Designing an antibody Fv against a cupin from Bacillota

The target is a cupin from Bacillota, possibly a single domain of the protein: MSIEPEVTIARKKDGLRLTSSNDVFVVEPLFQTHGSMEFYRGYIQPLGQYFSEAHQHGVIEYVTVMAGRLTVEVDGNTYHLDEHDSIRFRADRSHKYVNPSETLTILHFVISYNNR

The starting Fv, with heavy (HC) and light (LC) chains each numbered sequentially: VH: DVQLQESGPSLVKPSQTLSLTCSVTGDPTGAPRLSWIRKFPGNRLEYMGYVNHHGLTSYNPSLKSRISITRDTSKNQYYLDLNSVTTEDTATYYCANRDLDYWGQGTLVTVSA VL: DIVLTQSPATLSVTPGNSVSLSCRASQSVDDKLHWYQQKSHESPRLLIKYASTLESGIPSRFRGRGRGTRFRLSINSVETEDFGMYFCQQDKGSPFTFGGGTKLEIK

A model of the two together, with the target as the first chain:
Amino acid sequence: MSIEPEVTIARKKDGLRLTSSNDVFVVEPLFQTHGSMEFYRGYIQPLGQYFSEAHQHGVIEYVTVMAGRLTVEVDGNTYHLDEHDSIRFRADRSHKYVNPSETLTILHFVISYNNR
Amino acid sequence: DVQLQESGPSLVKPSQTLSLTCSVTGDPTGAPRLSWIRKFPGNRLEYMGYVNHHGLTSYNPSLKSRISITRDTSKNQYYLDLNSVTTEDTATYYCANRDLDYWGQGTLVTVSA
Amino acid sequence: DIVLTQSPATLSVTPGNSVSLSCRASQSVDDKLHWYQQKSHESPRLLIKYASTLESGIPSRFRGRGRGTRFRLSINSVETEDFGMYFCQQDKGSPFTFGGGTKLEIK
């Protein structure tokens, strides 16, 4: 019976790419555990913003700023993050990402499904 | 049980936009990612693209200038638009989840003058 | 694009006999190669994921093997319900691609 390898590597050269319709927000999937979590590298263009509709019930999103700055708007509040800051929020409500600066923002996202 | 069902017109004229809807039922949390695939006459399958739970997309480069995949999470519906169709776009169109282990029943779309 | 070449195009078999279907990739897809069955008037059904992992509910007479560029799907003791089209599919590289299919038919 086959099982998933204990060690896997996501090579930059092998990465897949998903984009918003205006190319402002781009993500590269890094790892995905079926039904449990998804891990992405993300890019937001200078002064760009992206509105995300609510995810599934119980979804938690973790975001770390790897380069640049990020503003997150969720639950009527605004949170400003500097490089290497992290935020955790319930993503089963609408939320917005904003790159407030004139340089590229690079992020790591983890999407955690709390359904078992 | 999760069910996927394609709907839309079965006949489209060349140069028009082909528009299909995939309705998802039986999943109260919604499908996190959804794919569109088509099967041409002669049994050739082509992966068209998918949309993730953030609404971000990945498209087959052969279609990128013509394809749009969108969603409405409040209705649990996903949409395919394919612009400027020709008779070569005649195919059975399927929606499926990202892992391709749940498929809709398919809908035949004929592009003809 | 990663091209998947399936052979043979058609395979005729008497029920009860065993068969093996081939899928060759134009470049390595590691183990990211999956097998689907499509019977007449039905949607494709996933049989094998990650080259060798049997999908839940699929009979154990189906077996997948391979890694890299060469893959095989085996059906031990073919039953009448097994006739139809078989496709391999890769999700290592973008765009995801399917093989041209093998038609399994009664001899």

All structures and binding effects described here come from computer prediction, and none from experiment.

Problem: How does HC H54L, in CDR-H2, compare with the starting design, our first incumbent?

Solution: The mutant ranks about the same, so the incumbent stays. HC His54 hydrogen-bonds to the target's Glu61 and Tyr97 and lies against His55 and Ile111 (residues without HC or LC are always the target's). Leucine gives up those side-chain bonds but rests on Phe25 and Ile111, keeping a backbone bond to Tyr50. HC Asn52 and HC Thr73 also gain bonds to Tyr40 and the Ala54 backbone, respectively. The gains appear to offset the losses.

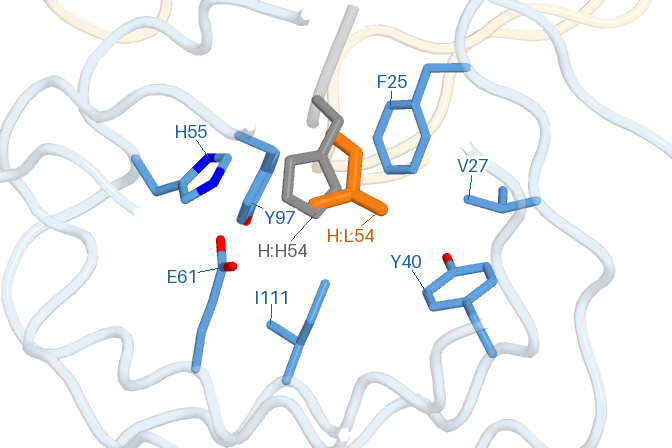
HC H54L near the target's Phe25, Glu61, Tyr97 and Ile111, with the old side chain gray, the new one orange and target residues blue. Here and below, any dashes link polar atoms that lie close in one sampled model; some don't hold up in repeat predictions, and the text doesn't count them.

Problem: What happens when HC S58K puts a positive charge in CDR-H2?

Solution: The mutant ranks far worse and is dropped. HC Ser58 only grazes Arg17 and Leu18, yet with lysine the model finds no reliable binding arrangement. Repulsion from Arg17 is a plausible cause, though there is no trustworthy structure to check it against.

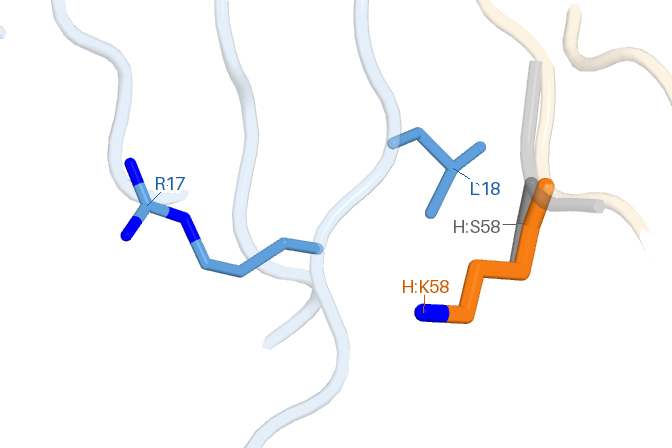
HC S58K with the target's Arg17 and Leu18.

Problem: HC Y50F removes a hydroxyl from CDR-H2. How does the design respond?

Solution: The modelled interface deteriorates sharply, and the tyrosine stays. HC Tyr50 lies against Leu18, a contact that phenylalanine should also be able to make, but the mutant cannot be placed on the target with any certainty. That contact does not explain why the hydroxyl matters.

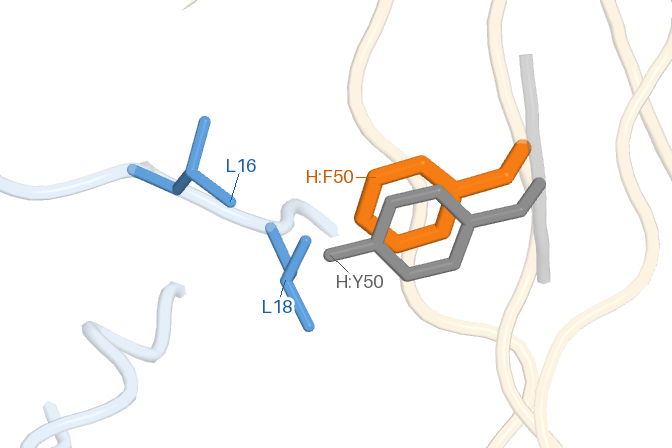
HC Y50F with the target's Leu16 and Leu18.

Problem: What does HC T29Y, an aromatic replacement in CDR-H1, do?

Solution: Predicted affinity is higher, and this mutant becomes the incumbent. HC Thr29 makes only glancing contact with Gln56 and Asn115, whereas tyrosine settles against Tyr113. The larger ring probably helps by covering aromatic surface that threonine leaves unused.

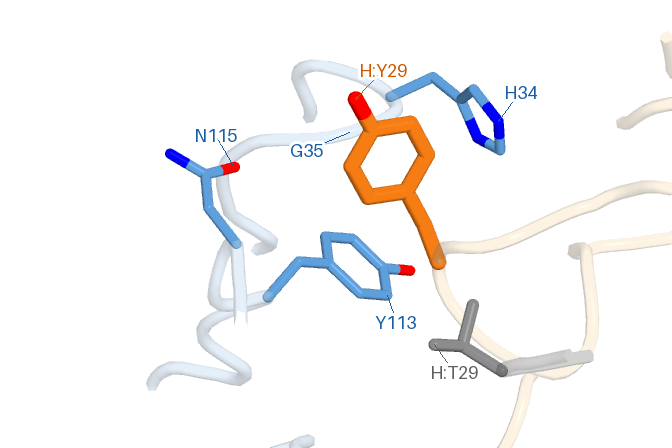
HC T29Y with the target's His34, Gly35, Tyr113 and Asn115, the old binder overlaid on the new pose.

Problem: How does LC K92R, which swaps one basic residue for another in CDR-L3, fare?

Solution: It ranks worse and is set aside. In this incumbent, LC Lys92 hardly reaches Asp14, while arginine presses against it and forms a salt bridge. The contacts look more favorable and so do not account for the result.

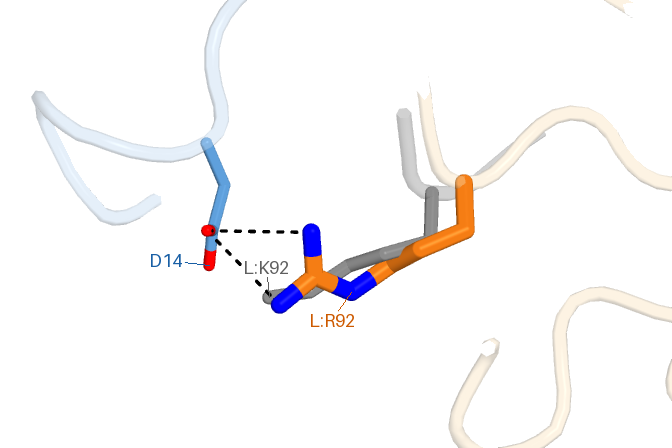
LC K92R with the target's Asp14.

Problem: What follows from placing a proline in CDR-H1 with HC A31P?

Solution: Predicted affinity is lower, so alanine is retained. HC Ala31 has no persistent contact with the target, and proline merely brushes Gln56. Proline restricts the backbone, and next to HC Pro32 it may constrain the loop unfavorably while offering little in return.

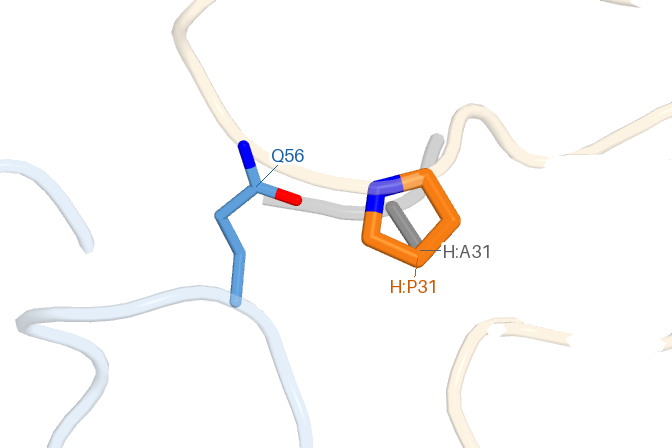
HC A31P with the target's Gln56.

Problem: HC G30M gives a CDR-H1 glycine a long side chain. What is the effect?

Solution: The modelled interface improves, making HC T29Y/G30M the incumbent. HC Gly30 scarcely meets Gln56, but methionine lies against His34, and LC Lys49 also comes into contact with Ser2. A flexible, nonpolar side chain can adapt to a histidine ring, which probably contributes to the gain.

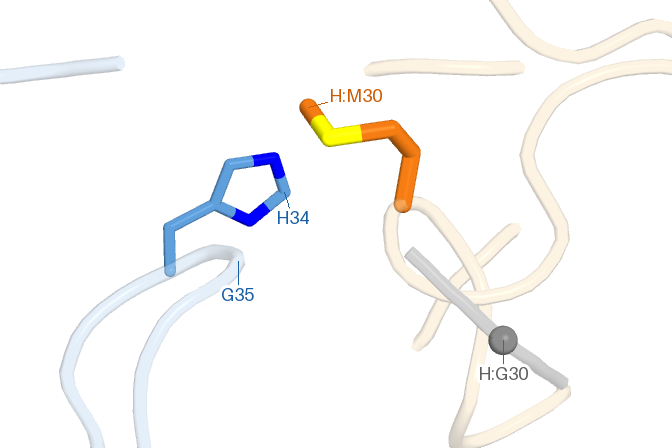
HC G30M with the target's His34 and Gly35, the old binder overlaid on the new pose.

Problem: How does the CDR-H2 replacement HC S58A compare with the incumbent?

Solution: The ranking is essentially unchanged, and serine stays. Both side chains only skim Arg17 and Leu18, although the mutant loses the contact between LC Lys49 and Ser2. The serine hydroxyl seems dispensable, so its loss is unlikely to explain the lysine result.

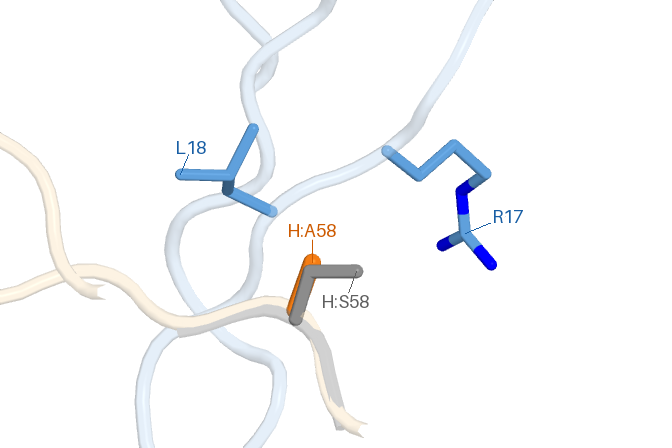
HC S58A with the target's Arg17 and Leu18.

Problem: What does reversing a charge in CDR-H3 with HC R98E do?

Solution: Predicted affinity is much lower, and the replacement is discarded. HC Arg98 sits at the fringe of Leu16 and Gln32, while glutamate makes no lasting contact. Elsewhere, HC His53 trades its packing on Tyr113 for contacts with Glu38 and Tyr40, and LC Lys49 leaves Ser2. Arginine's direct contacts seem too slight to explain the drop, so it may support the surrounding loops or supply a favorable charge.

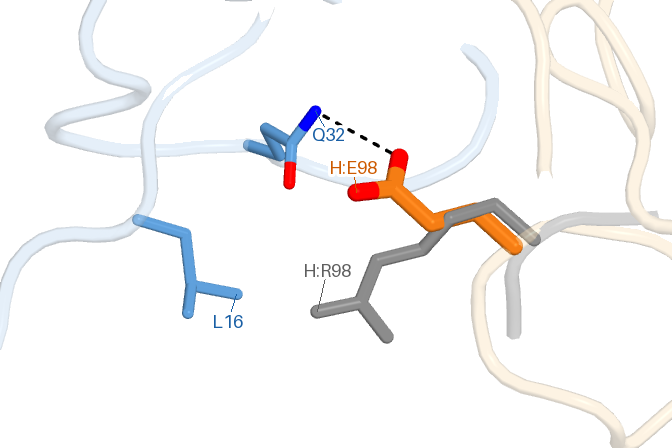
HC R98E with the target's Leu16 and Gln32.

Problem: How does LC K92R fare now that the incumbent carries HC T29Y/G30M?

Solution: This time the two rank about level, and lysine stays. LC Lys92 already rests against Asp14, and arginine adds a salt bridge. HC His53 gains a hydrogen bond to Glu38, while HC Thr57 loses its side-chain bond to the Thr19 backbone. In neither background does the salt bridge bring a net predicted benefit.

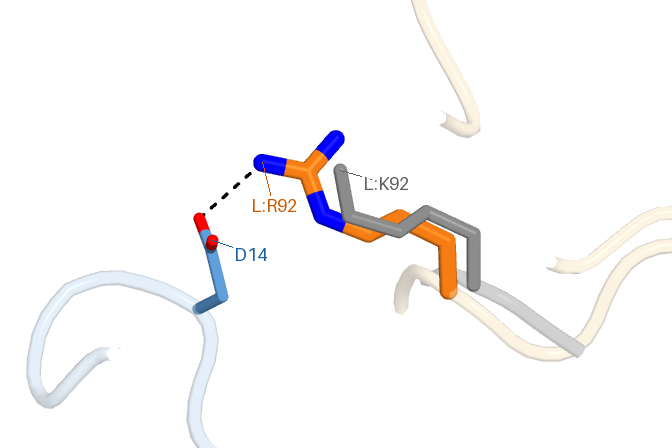
LC K92R in the HC T29Y/G30M background, with the target's Asp14.

Problem: What if HC R98Y puts a neutral ring into CDR-H3?

Solution: The mutant ranks worse and is not kept. Tyrosine, like arginine, makes only light contact with Leu16 and Gln32, and HC Asp99 gains packing against His34. Since neutralizing this position costs less than reversing its charge, positive charge may be useful here, although no direct partner accounts for it.

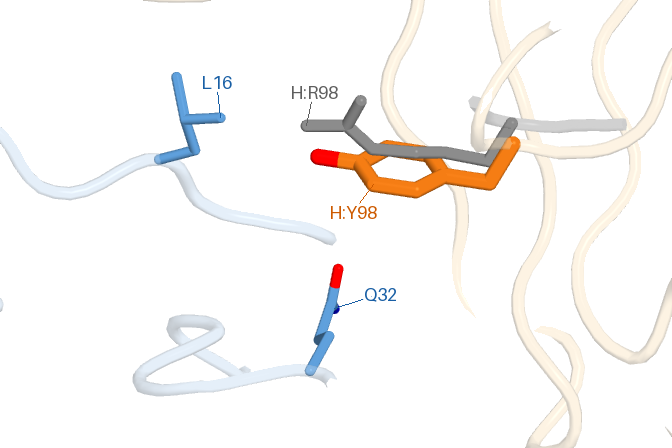
HC R98Y with the target's Leu16 and Gln32.

Problem: What is the effect of HC T57D, an acidic replacement in CDR-H2?

Solution: The modelled interface deteriorates, leaving the incumbent in place. HC Thr57 holds the backbone of Thr19 through both its own backbone and its hydroxyl. Aspartate keeps only the backbone pairing, and LC Lys49 loses contact with Ser2. A hydroxyl can donate a hydrogen bond where a charged carboxylate cannot, which may explain the preference.

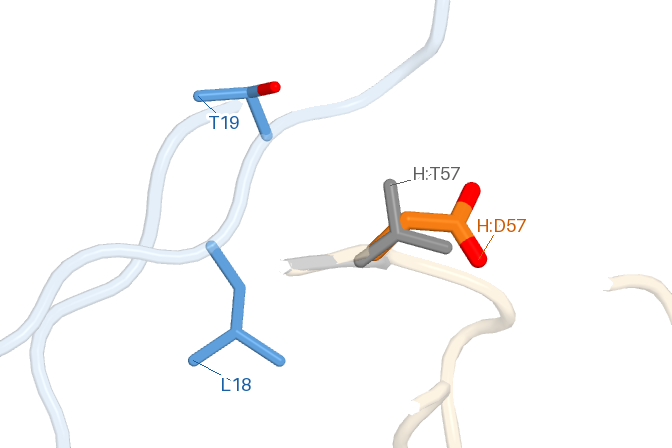
HC T57D with the target's Leu18 and Thr19.

Problem: How does the design respond to a small polar residue in CDR-H2, with HC L56S?

Solution: It ranks far worse, so leucine remains. HC Leu56 nestles among Leu18, Thr19, Ser20, Phe25, Val27 and Tyr50, and with serine no dependable complex emerges. Leucine probably anchors the loop in this largely hydrophobic pocket, which serine is too small and polar to fill.

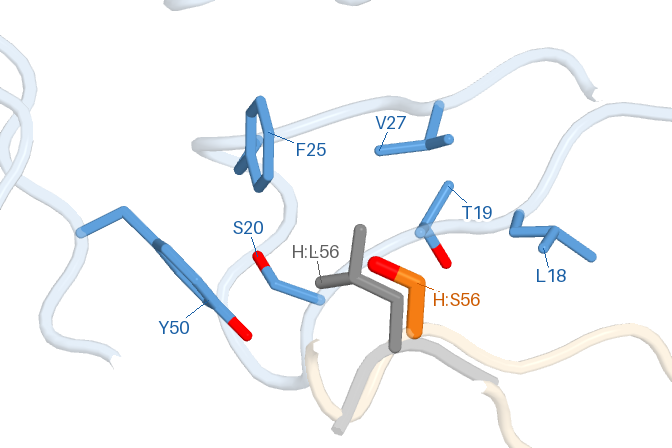
HC L56S with the target's Leu18, Thr19, Ser20, Phe25, Val27 and Tyr50.

Problem: What comes of exchanging charge for a ring in CDR-H1 with HC R33Y?

Solution: Lower predicted affinity keeps arginine in the design. HC Arg33 lies against Gln32 and Glu38, hydrogen-bonding to the former and forming a salt bridge with the latter. Tyrosine still touches Glu38 and hydrogen-bonds to it and to Tyr40, but loses Gln32. Further away, LC Ser56 gains a bond to the Met1 backbone and LC Lys49 leaves Ser2. Neutral bonds appear to be an incomplete substitute for the charge pair.

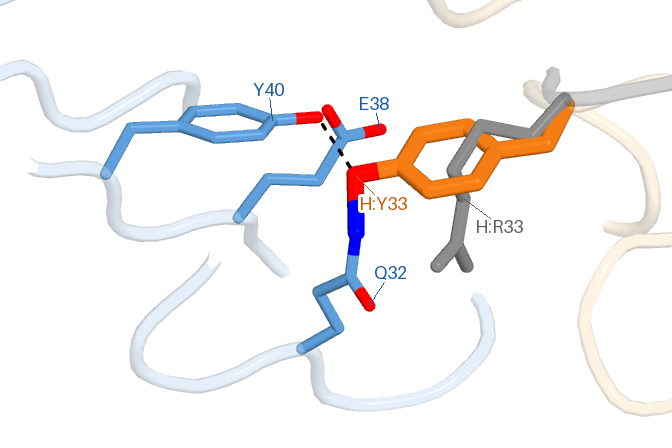
HC R33Y with the target's Gln32, Glu38 and Tyr40.

Problem: How does LC S94D, which adds an acid to CDR-L3, compare?

Solution: The mutant ranks worse and is passed over. Serine and aspartate both just graze Leu16, and the contact between LC Lys49 and Ser2 disappears. The contacts say little, but a carboxylate beside a hydrophobic residue may lose some surrounding water without gaining a partner.

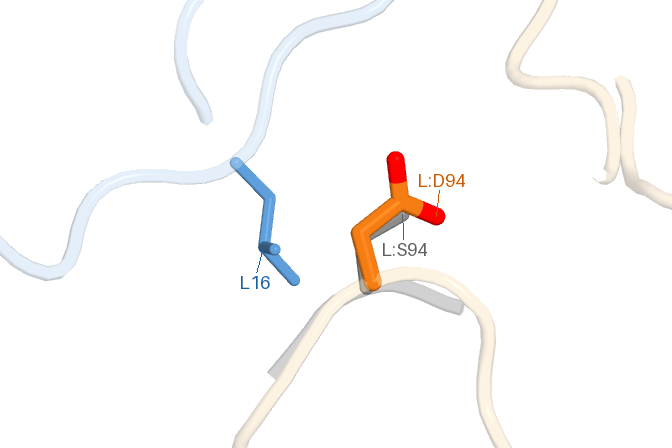
LC S94D with the target's Leu16.

Problem: What does the framework replacement LC K49Y do?

Solution: Predicted affinity holds roughly steady, and the incumbent stands. LC Lys49 touches Ser2, whereas tyrosine lies against Met1 and Ile3 and bonds to the backbones of Ser2 and Ile3. LC Tyr50 also reaches Pro5. Meanwhile, HC Asp27 loses its salt bridge with Arg116, and HC His53 its hydrogen bond to Tyr113. These losses may cancel the gains, or the target's N-terminal end may simply contribute little.

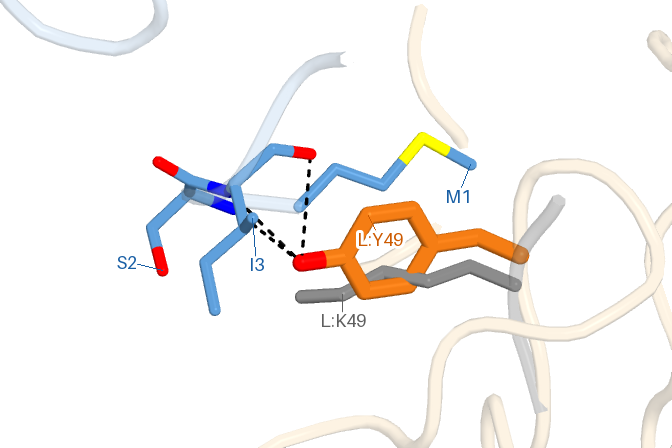
LC K49Y with the target's Met1, Ser2 and Ile3.

Problem: What happens when HC S58F brings a bulky ring into CDR-H2?

Solution: The ranking hardly moves, so serine is again retained. Phenylalanine turns the faint contact with Arg17 and Leu18 into packing against Leu16 and Leu18, without a net predicted gain. Because both a small and a large neutral replacement are tolerated, lysine's charge is a likelier problem than its size.

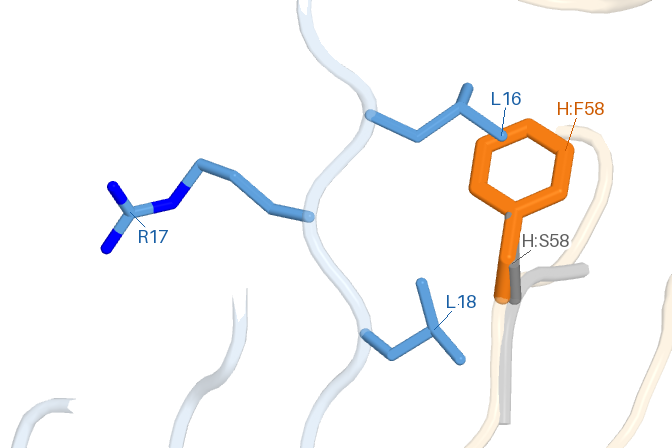
HC S58F with the target's Leu16, Arg17 and Leu18.

Problem: How does HC H53Y, which exchanges one ring for another in CDR-H2, fare?

Solution: The modelled interface improves greatly, and the mutant becomes the incumbent. HC His53 hydrogen-bonds to His55, Gln56 and Tyr113 and lies against His55, Ile111 and Tyr113. Tyrosine keeps His55 and Ile111, adds packing with Val59 and Glu61, and hydrogen-bonds to Glu61. HC His54 gives up His55, Glu61 and Tyr97 to rest on Phe25 and Tyr40, while HC Leu56 adds Val26. The longer side chain probably fills this pocket better, covering nonpolar surface while taking over the bond to Glu61, though the neighboring shifts may contribute too.

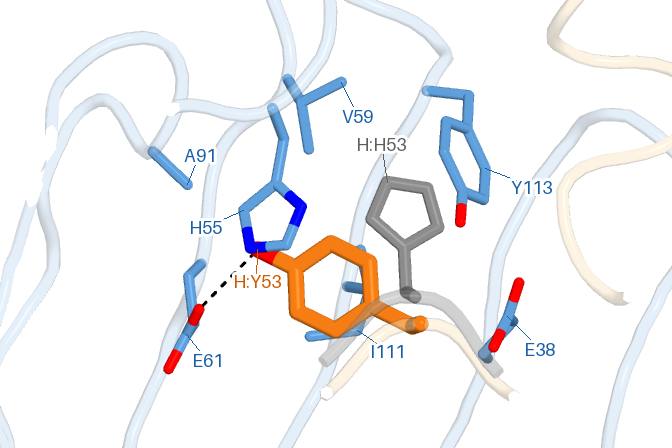
HC H53Y with the target's His55, Val59, Glu61, Ile111 and Tyr113.

The best design overall is HC T29Y/G30M/H53Y, which ranks far better than the start and has a confidently predicted interface: VH: DVQLQESGPSLVKPSQTLSLTCSVTGDPYMAPRLSWIRKFPGNRLEYMGYVNYHGLTSYNPSLKSRISITRDTSKNQYYLDLNSVTTEDTATYYCANRDLDYWGQGTLVTVSA VL: DIVLTQSPATLSVTPGNSVSLSCRASQSVDDKLHWYQQKSHESPRLLIKYASTLESGIPSRFRGRGRGTRFRLSINSVETEDFGMYFCQQDKGSPFTFGGGTKLEIK

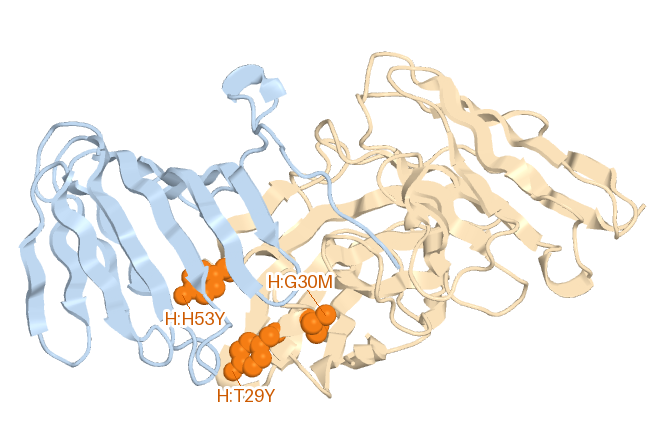
The final complex, with the target pale blue, the binder pale orange and the side chains that differ from the start as orange spheres.

For this target, the predictions favor an interface centered on CDR-H2. HC position 53 does best with tyrosine, its ring against Val59 and Ile111 and its hydroxyl available to His55 and Glu61. HC position 56 calls for a hydrophobic side chain such as leucine among Leu18, Phe25 and Val27. Tyrosine at HC position 50 against Leu18 and threonine at HC position 57 beside Thr19 are worth preserving, while HC position 54 accepts histidine or leucine.

In CDR-H1, the predictions favor tyrosine at HC position 29 against Tyr113, methionine at HC position 30 against His34, and arginine at HC position 33 paired with Glu38. They also prefer arginine at HC position 98, despite its faint contacts.

They disfavor lysine at HC position 58, proline at HC position 31, serine at HC position 56, and acids at HC positions 57 and 98 or LC position 94. Extra contacts with Asp14, Leu16 or the target's N-terminal end bring no predicted gain in the mutants tried.